# Minibinder designs against an ASCH domain-containing protein

Target, an ASCH domain-containing protein from the Terrabacteria group: MGQKKVQPKGVKCLSFQQPYATMIATGIKTVECRSRKIKTPIKDLVVCASKTAKIFPKMDGLVYGYAIGMVDVVDCVPFTRKHLKAAMMSYMPEGDSNAWILENPRLIVPRPVKATASFFYTDFTPEVIGPGFEAYAQHMLPLAYDSGTPEFTAVMMDCLFNDPAEFWEILDL

Starting minibinder: SEIKEYLEEAIERAEEVLEEIEEEYEESGGDDRKARKKFRRRVRAMEAFIAIVELLLEAEEVREELE

Predicted complex (target, then binder):
């Protein structure tokens, strides 16, 4: 009985709040801002959309509680002002922060997951379906619409036209 | 389509609201830390809203082409 390493039981995953999970999986967001330093590269990191909506209300057309994509974390550097746009952020974070540089975003066949607050592993094999909006339209939109996702955009549009104060109340801002 | 027009109108209105809050912040002088934090949070939220609505608009355009 040699010293045989136990194989990890699946793929490395990380959960993100929507809409940022979808932005990462589609390549809209190419920098993740975290206080945590990590050893890079992390290849084939599975992007999971959190089941809960803590930052924004649940949005129509988005999927929650599923693994939805994959990305490579190719570098981890100090976060600076040049990273703001790629991170989908308007201003610098208050504390020491790191920019996780993301590359090779691609969508996968959505799989339900039980996410935790940190890196976790799941036992499915990701099935890549493409990096483009064609894959999103074919695989994500039907799931999002069939799940009964709230019509956030319709509500927010009504608020924006009539009384932006209600928009801020919905977002707790 | 009706959905696409709706999404486009949402983007246009959201951009107008961004201009409004930027003007209000500039008129306030911007020297209050609490007001600055509130302003920055609202800008971030609106920019995220616009980005995801643009994604949904593009996905909807593709879905229509697949028919």
């Amino acid at each position: 009985m040699g010293q045989k390493k136990v194989q990890p039981k699946g793929v490395k995953c990380l959960s993100f709040q929507q809409p940022y999970a979808t932005m990462i999986a589609t390549g809209i967001k190419t920098v993740e801002c975290r206080s945590r330093k990590i050893k890079t590269p992390i290849k084939d990191l599975v992007v999971c959309a959190s089941k809960t909506a803590k930052i924004f209300p649940k949005m129509d057309g988005l999927v929650y509680g599923y693994a939805i994509g994959m990305v490579d974390v190719v570098d981890c550097v100090p976060f600076t002002r040049k990273h703001l746009k790629a991170a989908m952020m308007s201003y610098m974070p208050e504390g020491d922060s790191n920019a996780w540089i993301l590359e090779n975003p691609r969508l996968i066949v959505p799989r339900p997951v039980k996410a935790t607050a940190s890196f976790f592993y799941t036992d499915f094999t990701p099935e890549v379906i493409g990096p483009g909006f064609e894959a999103y339209a074919q695989h994500m939109l039907p799931l999002a619409y069939d799940s009964g996702t709230p019509e956030f955009t319709a509500v927010m549009m009504d608020c924006l036209f009539n009384d932006p104060a209600e928009f801020w109340e919905i977002l707790d801002l | 389509s009706e959905i696409k027009e709706y999404l486009e109108e949402a983007i246009e209105r959201a951009e107008e609201v961004l201009e409004e809050i930027e003007e209000e912040y500039e008129e306030s002088g911007g020297d209050d830390r609490k007001a600055r934090k509130k302003f920055r949070r609202r800008v971030r939220a609106m920019e995220a809203f616009i980005a995801i609505v643009e994604l949904l608009l593009e996905a909807e355009e593709v879905r229509e082409e697949l028919e």

All structures and binding outcomes described here were predicted by computer, and none was measured in the laboratory.

## M46W

Replacing M46 in the binder's second helix with tryptophan gave a design that underperformed the starting baseline in silico. A flexible side chain became a bulky, rigid one, but neither binder could be placed reliably on the target, so no contact explained the loss.

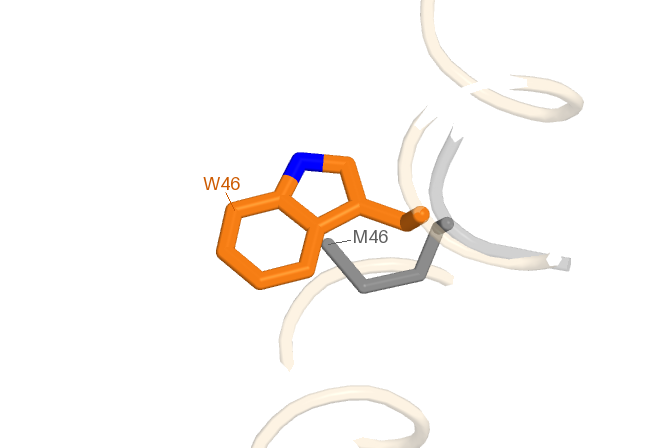
M46W, with the old binder laid onto the new pose and the old side chain gray and the new orange; target residues are blue in close-ups, but none is near enough to appear here. Throughout, dashed lines are the polar contacts of just the one model drawn; the discussion ignores those that don't recur across predictions.

## V17W

V17W, in the first helix, left the design about as likely to bind, by the model. The larger hydrophobic side chain did not settle the binder's placement, and valine stayed.

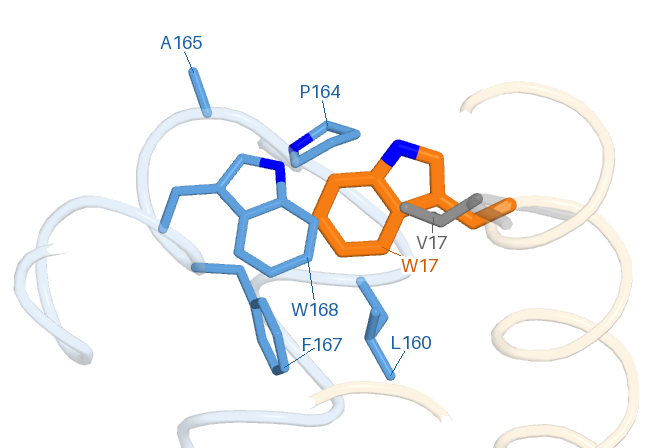
V17W with target L160, P164, A165, F167 and W168.

## F49S

With F49S in the second helix, the design underperformed in silico. Serine removed an aromatic surface that might otherwise be buried, though the pose remained too uncertain to confirm this.

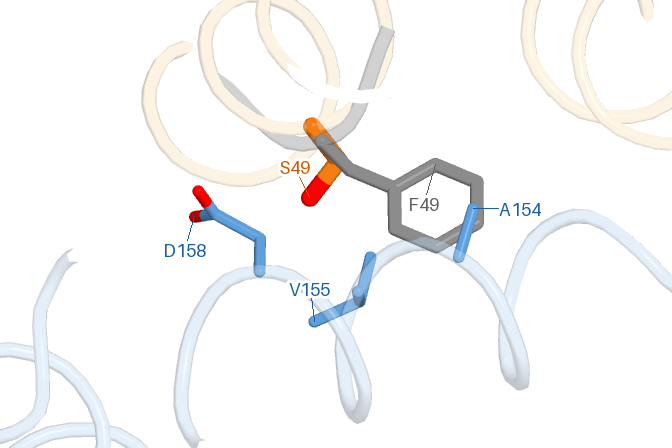
F49S with target A154, V155 and D158, the old binder laid onto the new pose.

## F49V and E58Y

Together, the second-helix replacements F49V and E58Y performed on a par with the baseline in silico. Valine kept position 49 hydrophobic, while tyrosine removed a negative charge at 58. With no dependable pose, both could have been harmless or one could have offset the other. Neither was kept.

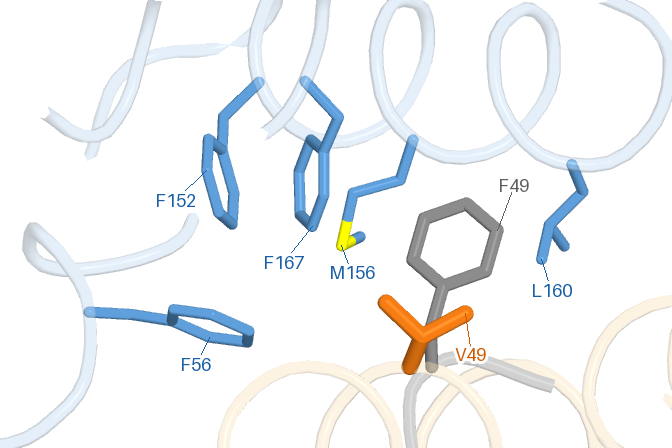
F49V with target F56, F152, M156, L160 and F167.

## F49N

The model rated F49N less likely to bind than the baseline. There were again no trustworthy contacts, but both polar replacements had now lost ground, suggesting that position 49 needed a hydrophobic side chain.

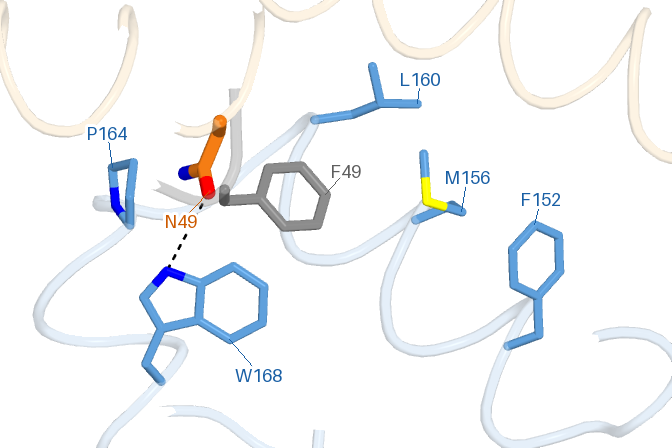
F49N with target F152, M156, L160, P164 and W168.

## E60H

E60H made no appreciable difference in silico. Removing this negative charge late in the second helix left the binding mode unresolved, and the starting sequence remained the baseline.

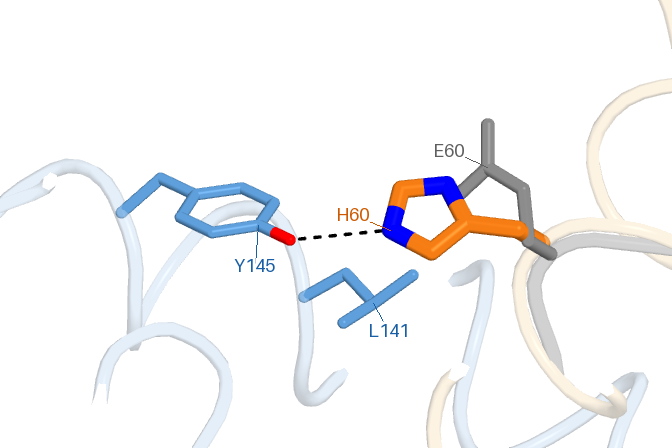
E60H with target L141 and Y145.

## E47K

E47K, a charge reversal in the second helix, outperformed the baseline in silico and was carried forward. The previously uncertain binder took on a defined pose, with K47 hydrogen-bonded to S90 in a target loop. Lysine's long reach and donor group may have helped anchor the helix, and shedding a negative charge may also have suited this acidic target.

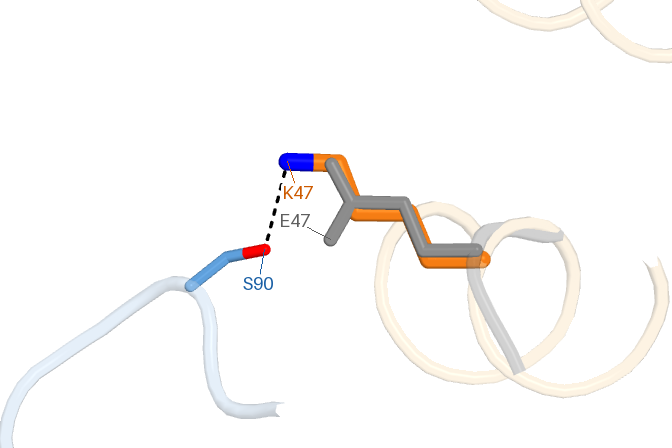
E47K with target S90.

## R44Y

On the new baseline, R44Y underperformed in silico. Arginine had packed against and hydrogen-bonded to target Y20. Tyrosine did both and also reached target M88 and M89. In the binder's first helix, however, Y6 and E9 lost contact with target F161, and L7 with target M157. Accommodating the ring may have shifted the binder, costing more there than it gained locally.

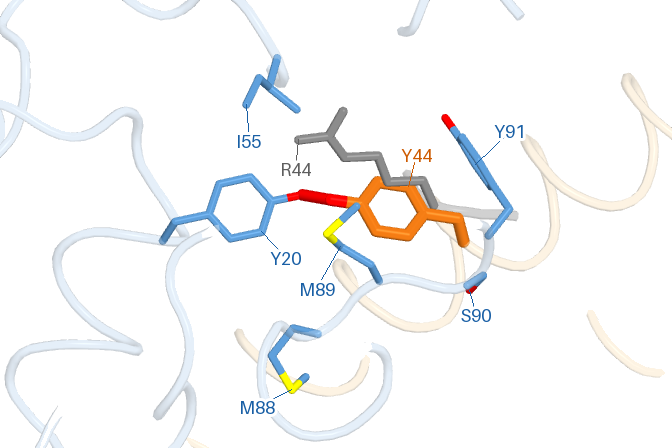
R44Y with target Y20, I55, M88, M89, S90 and Y91.

## R44M and A59P

Combining R44M with A59P made the design far less likely to bind, by the model. Binder R44 had hydrogen-bonded to target Y20 and binder A59 had rested against target A137, but the new design had no reliable pose. Methionine cannot donate that hydrogen bond, and proline tends to break helices. Either replacement, or both, could have been responsible.

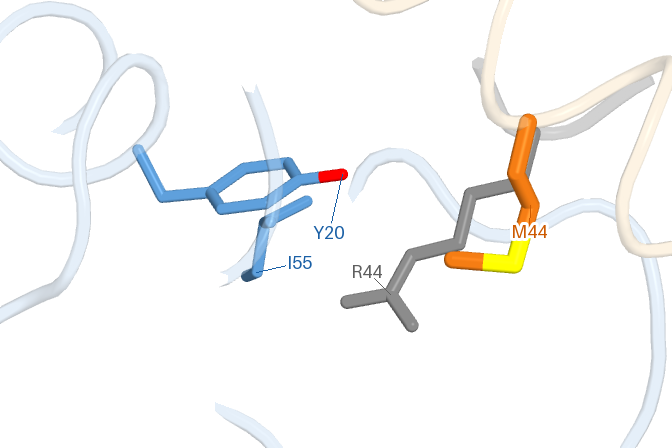
R44M with target Y20 and I55, the variant laid onto the earlier design's pose.

## I3R

The I3R design outperformed the baseline in silico and replaced it. Isoleucine, near the start of the first helix, had made no consistent contact, whereas arginine lay against target Y145. Its length and flat, charged tip suit an aromatic neighbor, which may have outweighed the loss of contact between binder F49 and target T153.

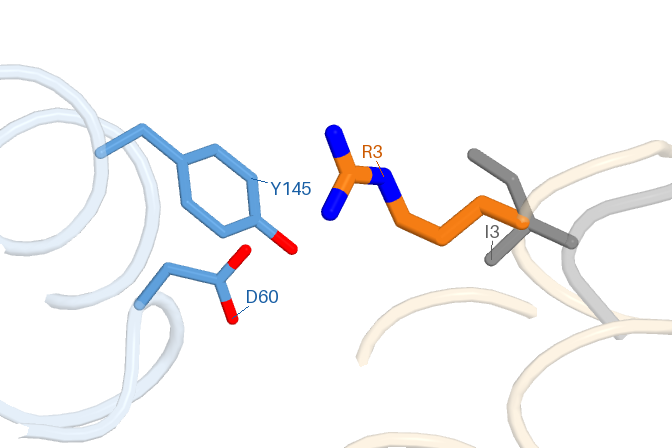
I3R with target D60 and Y145.

## L55M and L66Y

By the model, L55M and L66Y together made binding less likely. Binder L55 had sat among target T22, T26, I28, F133 and Y136, and methionine retained all but T26. At the end of the same helix, L66 had touched target Q138, while tyrosine found no lasting partner. Binder A59 gained contact with target A137, but the pair was dropped, with neither replacement separable as the cause.

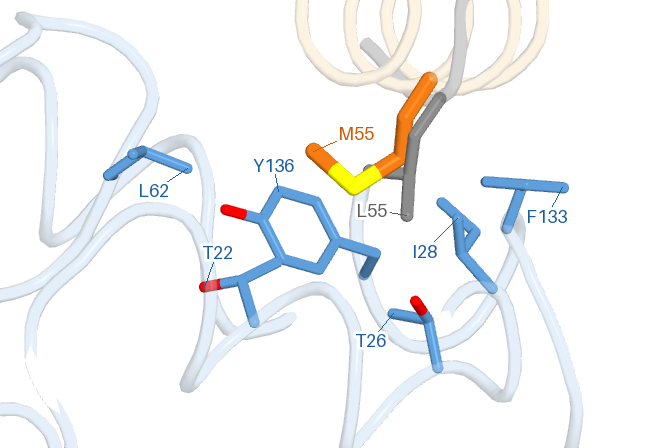
L55M with target T22, T26, I28, L62, F133 and Y136.

## L66R

L66R alone also underperformed in silico. Arginine only grazed target Q138, where leucine had packed, although binder A59 again picked up target A137. Both replacements at 66 had weakened the Q138 contact, suggesting that compact leucine fitted this edge better than longer side chains.

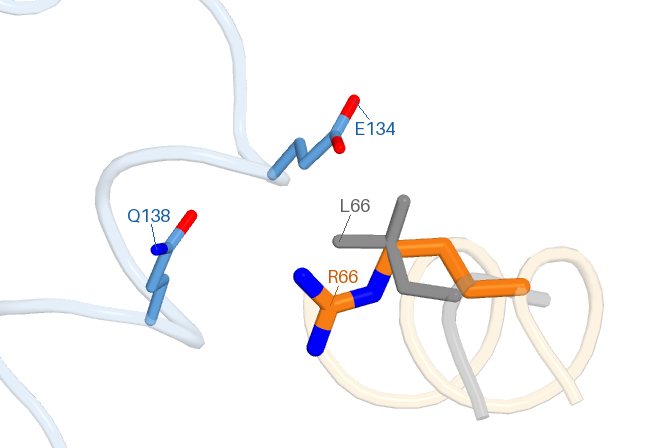
L66R with target E134 and Q138.

## R42A

R42A underperformed by a wide margin in silico. In the second helix, arginine had packed against target W168 and L173 and hydrogen-bonded to the L173 backbone. Alanine kept only W168. Binder V43 also lost target Y91, and binder K47 lost its bond to target S90. A long, positive side chain beside the target's acidic C-terminal end may therefore have helped position this whole stretch of helix.

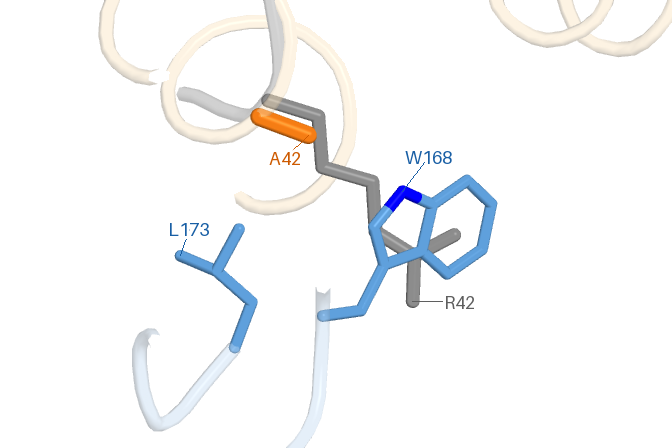
R42A with target W168 and L173.

## R44K

The conservative replacement R44K left the design less likely to bind, by the model. Arginine had hydrogen-bonded to target Y20 despite lying near the like charge of target K29. The shorter lysine hardly reached Y20, so charge alone seemed insufficient. Given the earlier tyrosine result, arginine's advantage was perhaps that it made this bond without disturbing the rest of the interface.

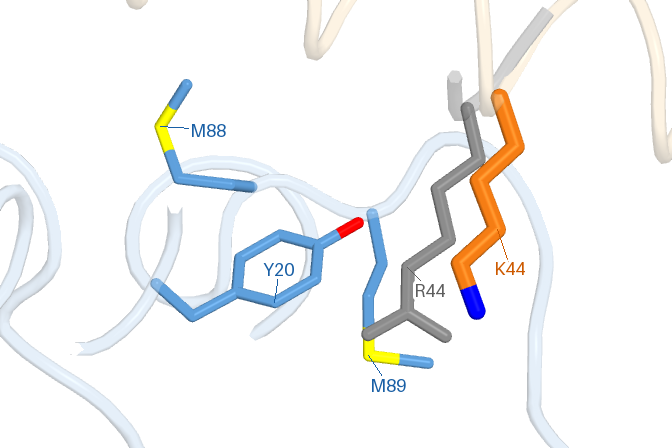
R44K with target Y20, M88 and M89.

## I52L

I52L fell far below the baseline in silico. Isoleucine, midway along the second helix, had nestled among target P19, T22, M23, M59 and L62. Leucine lost T22 and M23, while binder R44 and A48 both lost their contacts with target Y20. The two side chains are the same size but branch differently, so this pocket appeared to select for shape as well as hydrophobicity.

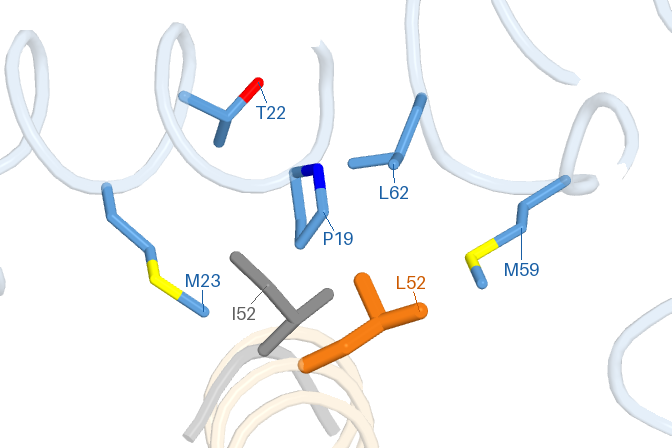
I52L with target P19, T22, M23, M59 and L62.

## Y6Q

With Y6Q in the first helix, the model judged binding less likely. Tyrosine had packed on target M157 and hydrogen-bonded to the backbone of target A154. Glutamine kept only the packing, and the bond from binder R44 to target Y20 also disappeared. The rigid ring probably held its hydroxyl at a reach that glutamine could not match.

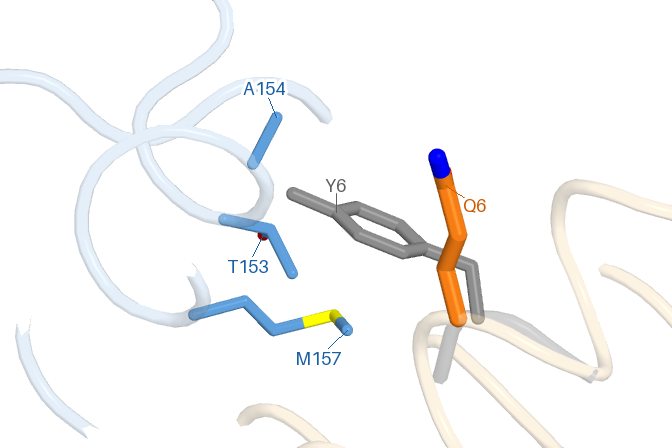
Y6Q with target T153, A154 and M157.

## R42K and L55F

The design carrying R42K and L55F far outperformed the baseline in silico, and both replacements were kept. Lysine preserved the positive charge and the packing on target W168, but gave up arginine's contacts with target L173, showing that these were dispensable in this combination. Phenylalanine met the same target residues as leucine had (T22, T26, I28, F133 and Y136), and binder L56 gained contact with target L62. The ring may have filled this partly aromatic site more fully, but neither replacement was tested alone.

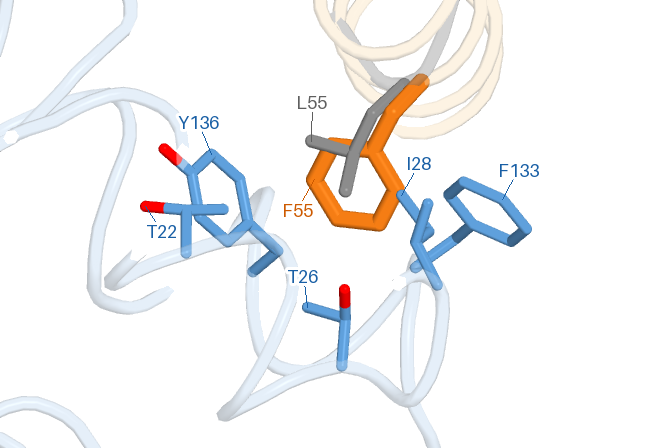
L55F with target T22, T26, I28, F133 and Y136.

## K42Y

K42Y made the design much less likely to bind than the new baseline, by the model, and was discarded. Tyrosine kept lysine's contact with target W168 and added target F167, while binder Y6 gained packing and a backbone hydrogen bond with target A154. Binder M46, however, lost target W168, perhaps crowded out by the ring. Alanine and tyrosine had both done badly at 42, pointing to a need for a flexible, positive side chain.

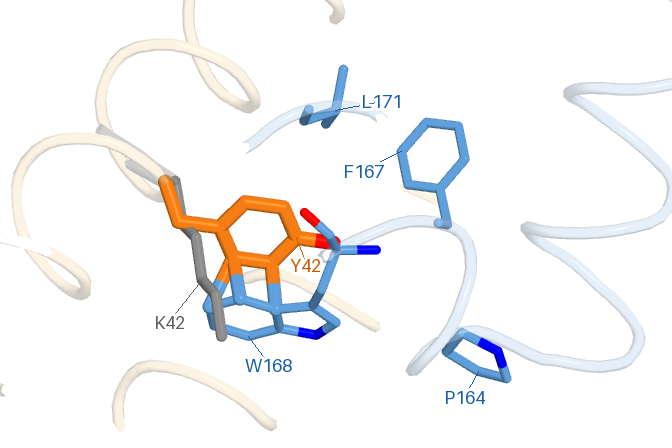
K42Y with target P164, F167, W168 and L171.

## Resulting design

The best design carried I3R, R42K, E47K and L55F. It far outperformed the start in silico and had a confidently predicted interface.

Final sequence: SERKEYLEEAIERAEEVLEEIEEEYEESGGDDRKARKKFRRKVRAMKAFIAIVEFLLEAEEVREELE

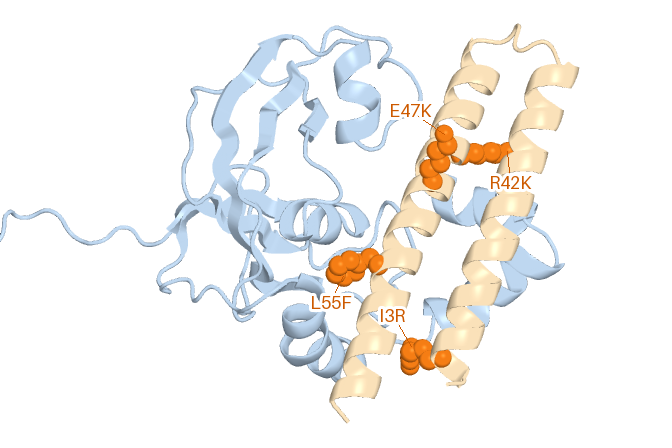
The final complex, with the target pale blue, the binder pale orange and side chains that differ from the start as orange spheres.

## What the predictions favored

The predictions favored a hydrophobic face on the binder's second helix. Isoleucine at 52 fitted the pocket around target P19, T22 and M23, and phenylalanine at 55, introduced together with K42, lay against target F133 and Y136. Binder F49 covered target F56, M59 and L160, binder M46 met target L160, F167 and W168, and leucine suited position 66 beside target Q138.

Around this core, the model preferred long, positive side chains: lysine or arginine at 42 by target W168, arginine at 44 for target Y20, and lysine at 47 for target S90. On the first helix, it favored arginine at 3, which in the final complex packed on target Y145 and formed a salt bridge with target D60. It also favored tyrosine at 6, which ended up against target M157 and hydrogen-bonded to the backbone of target T153.

The predictions argued against polar residues at 49, rings at 42, 44 or 46, and alanine at 42. Proline within the helix was suspect, though never tested alone. Even the close substitutions I52L and R44K were costly in silico, and extra local contacts did not help when contacts elsewhere on the target were lost.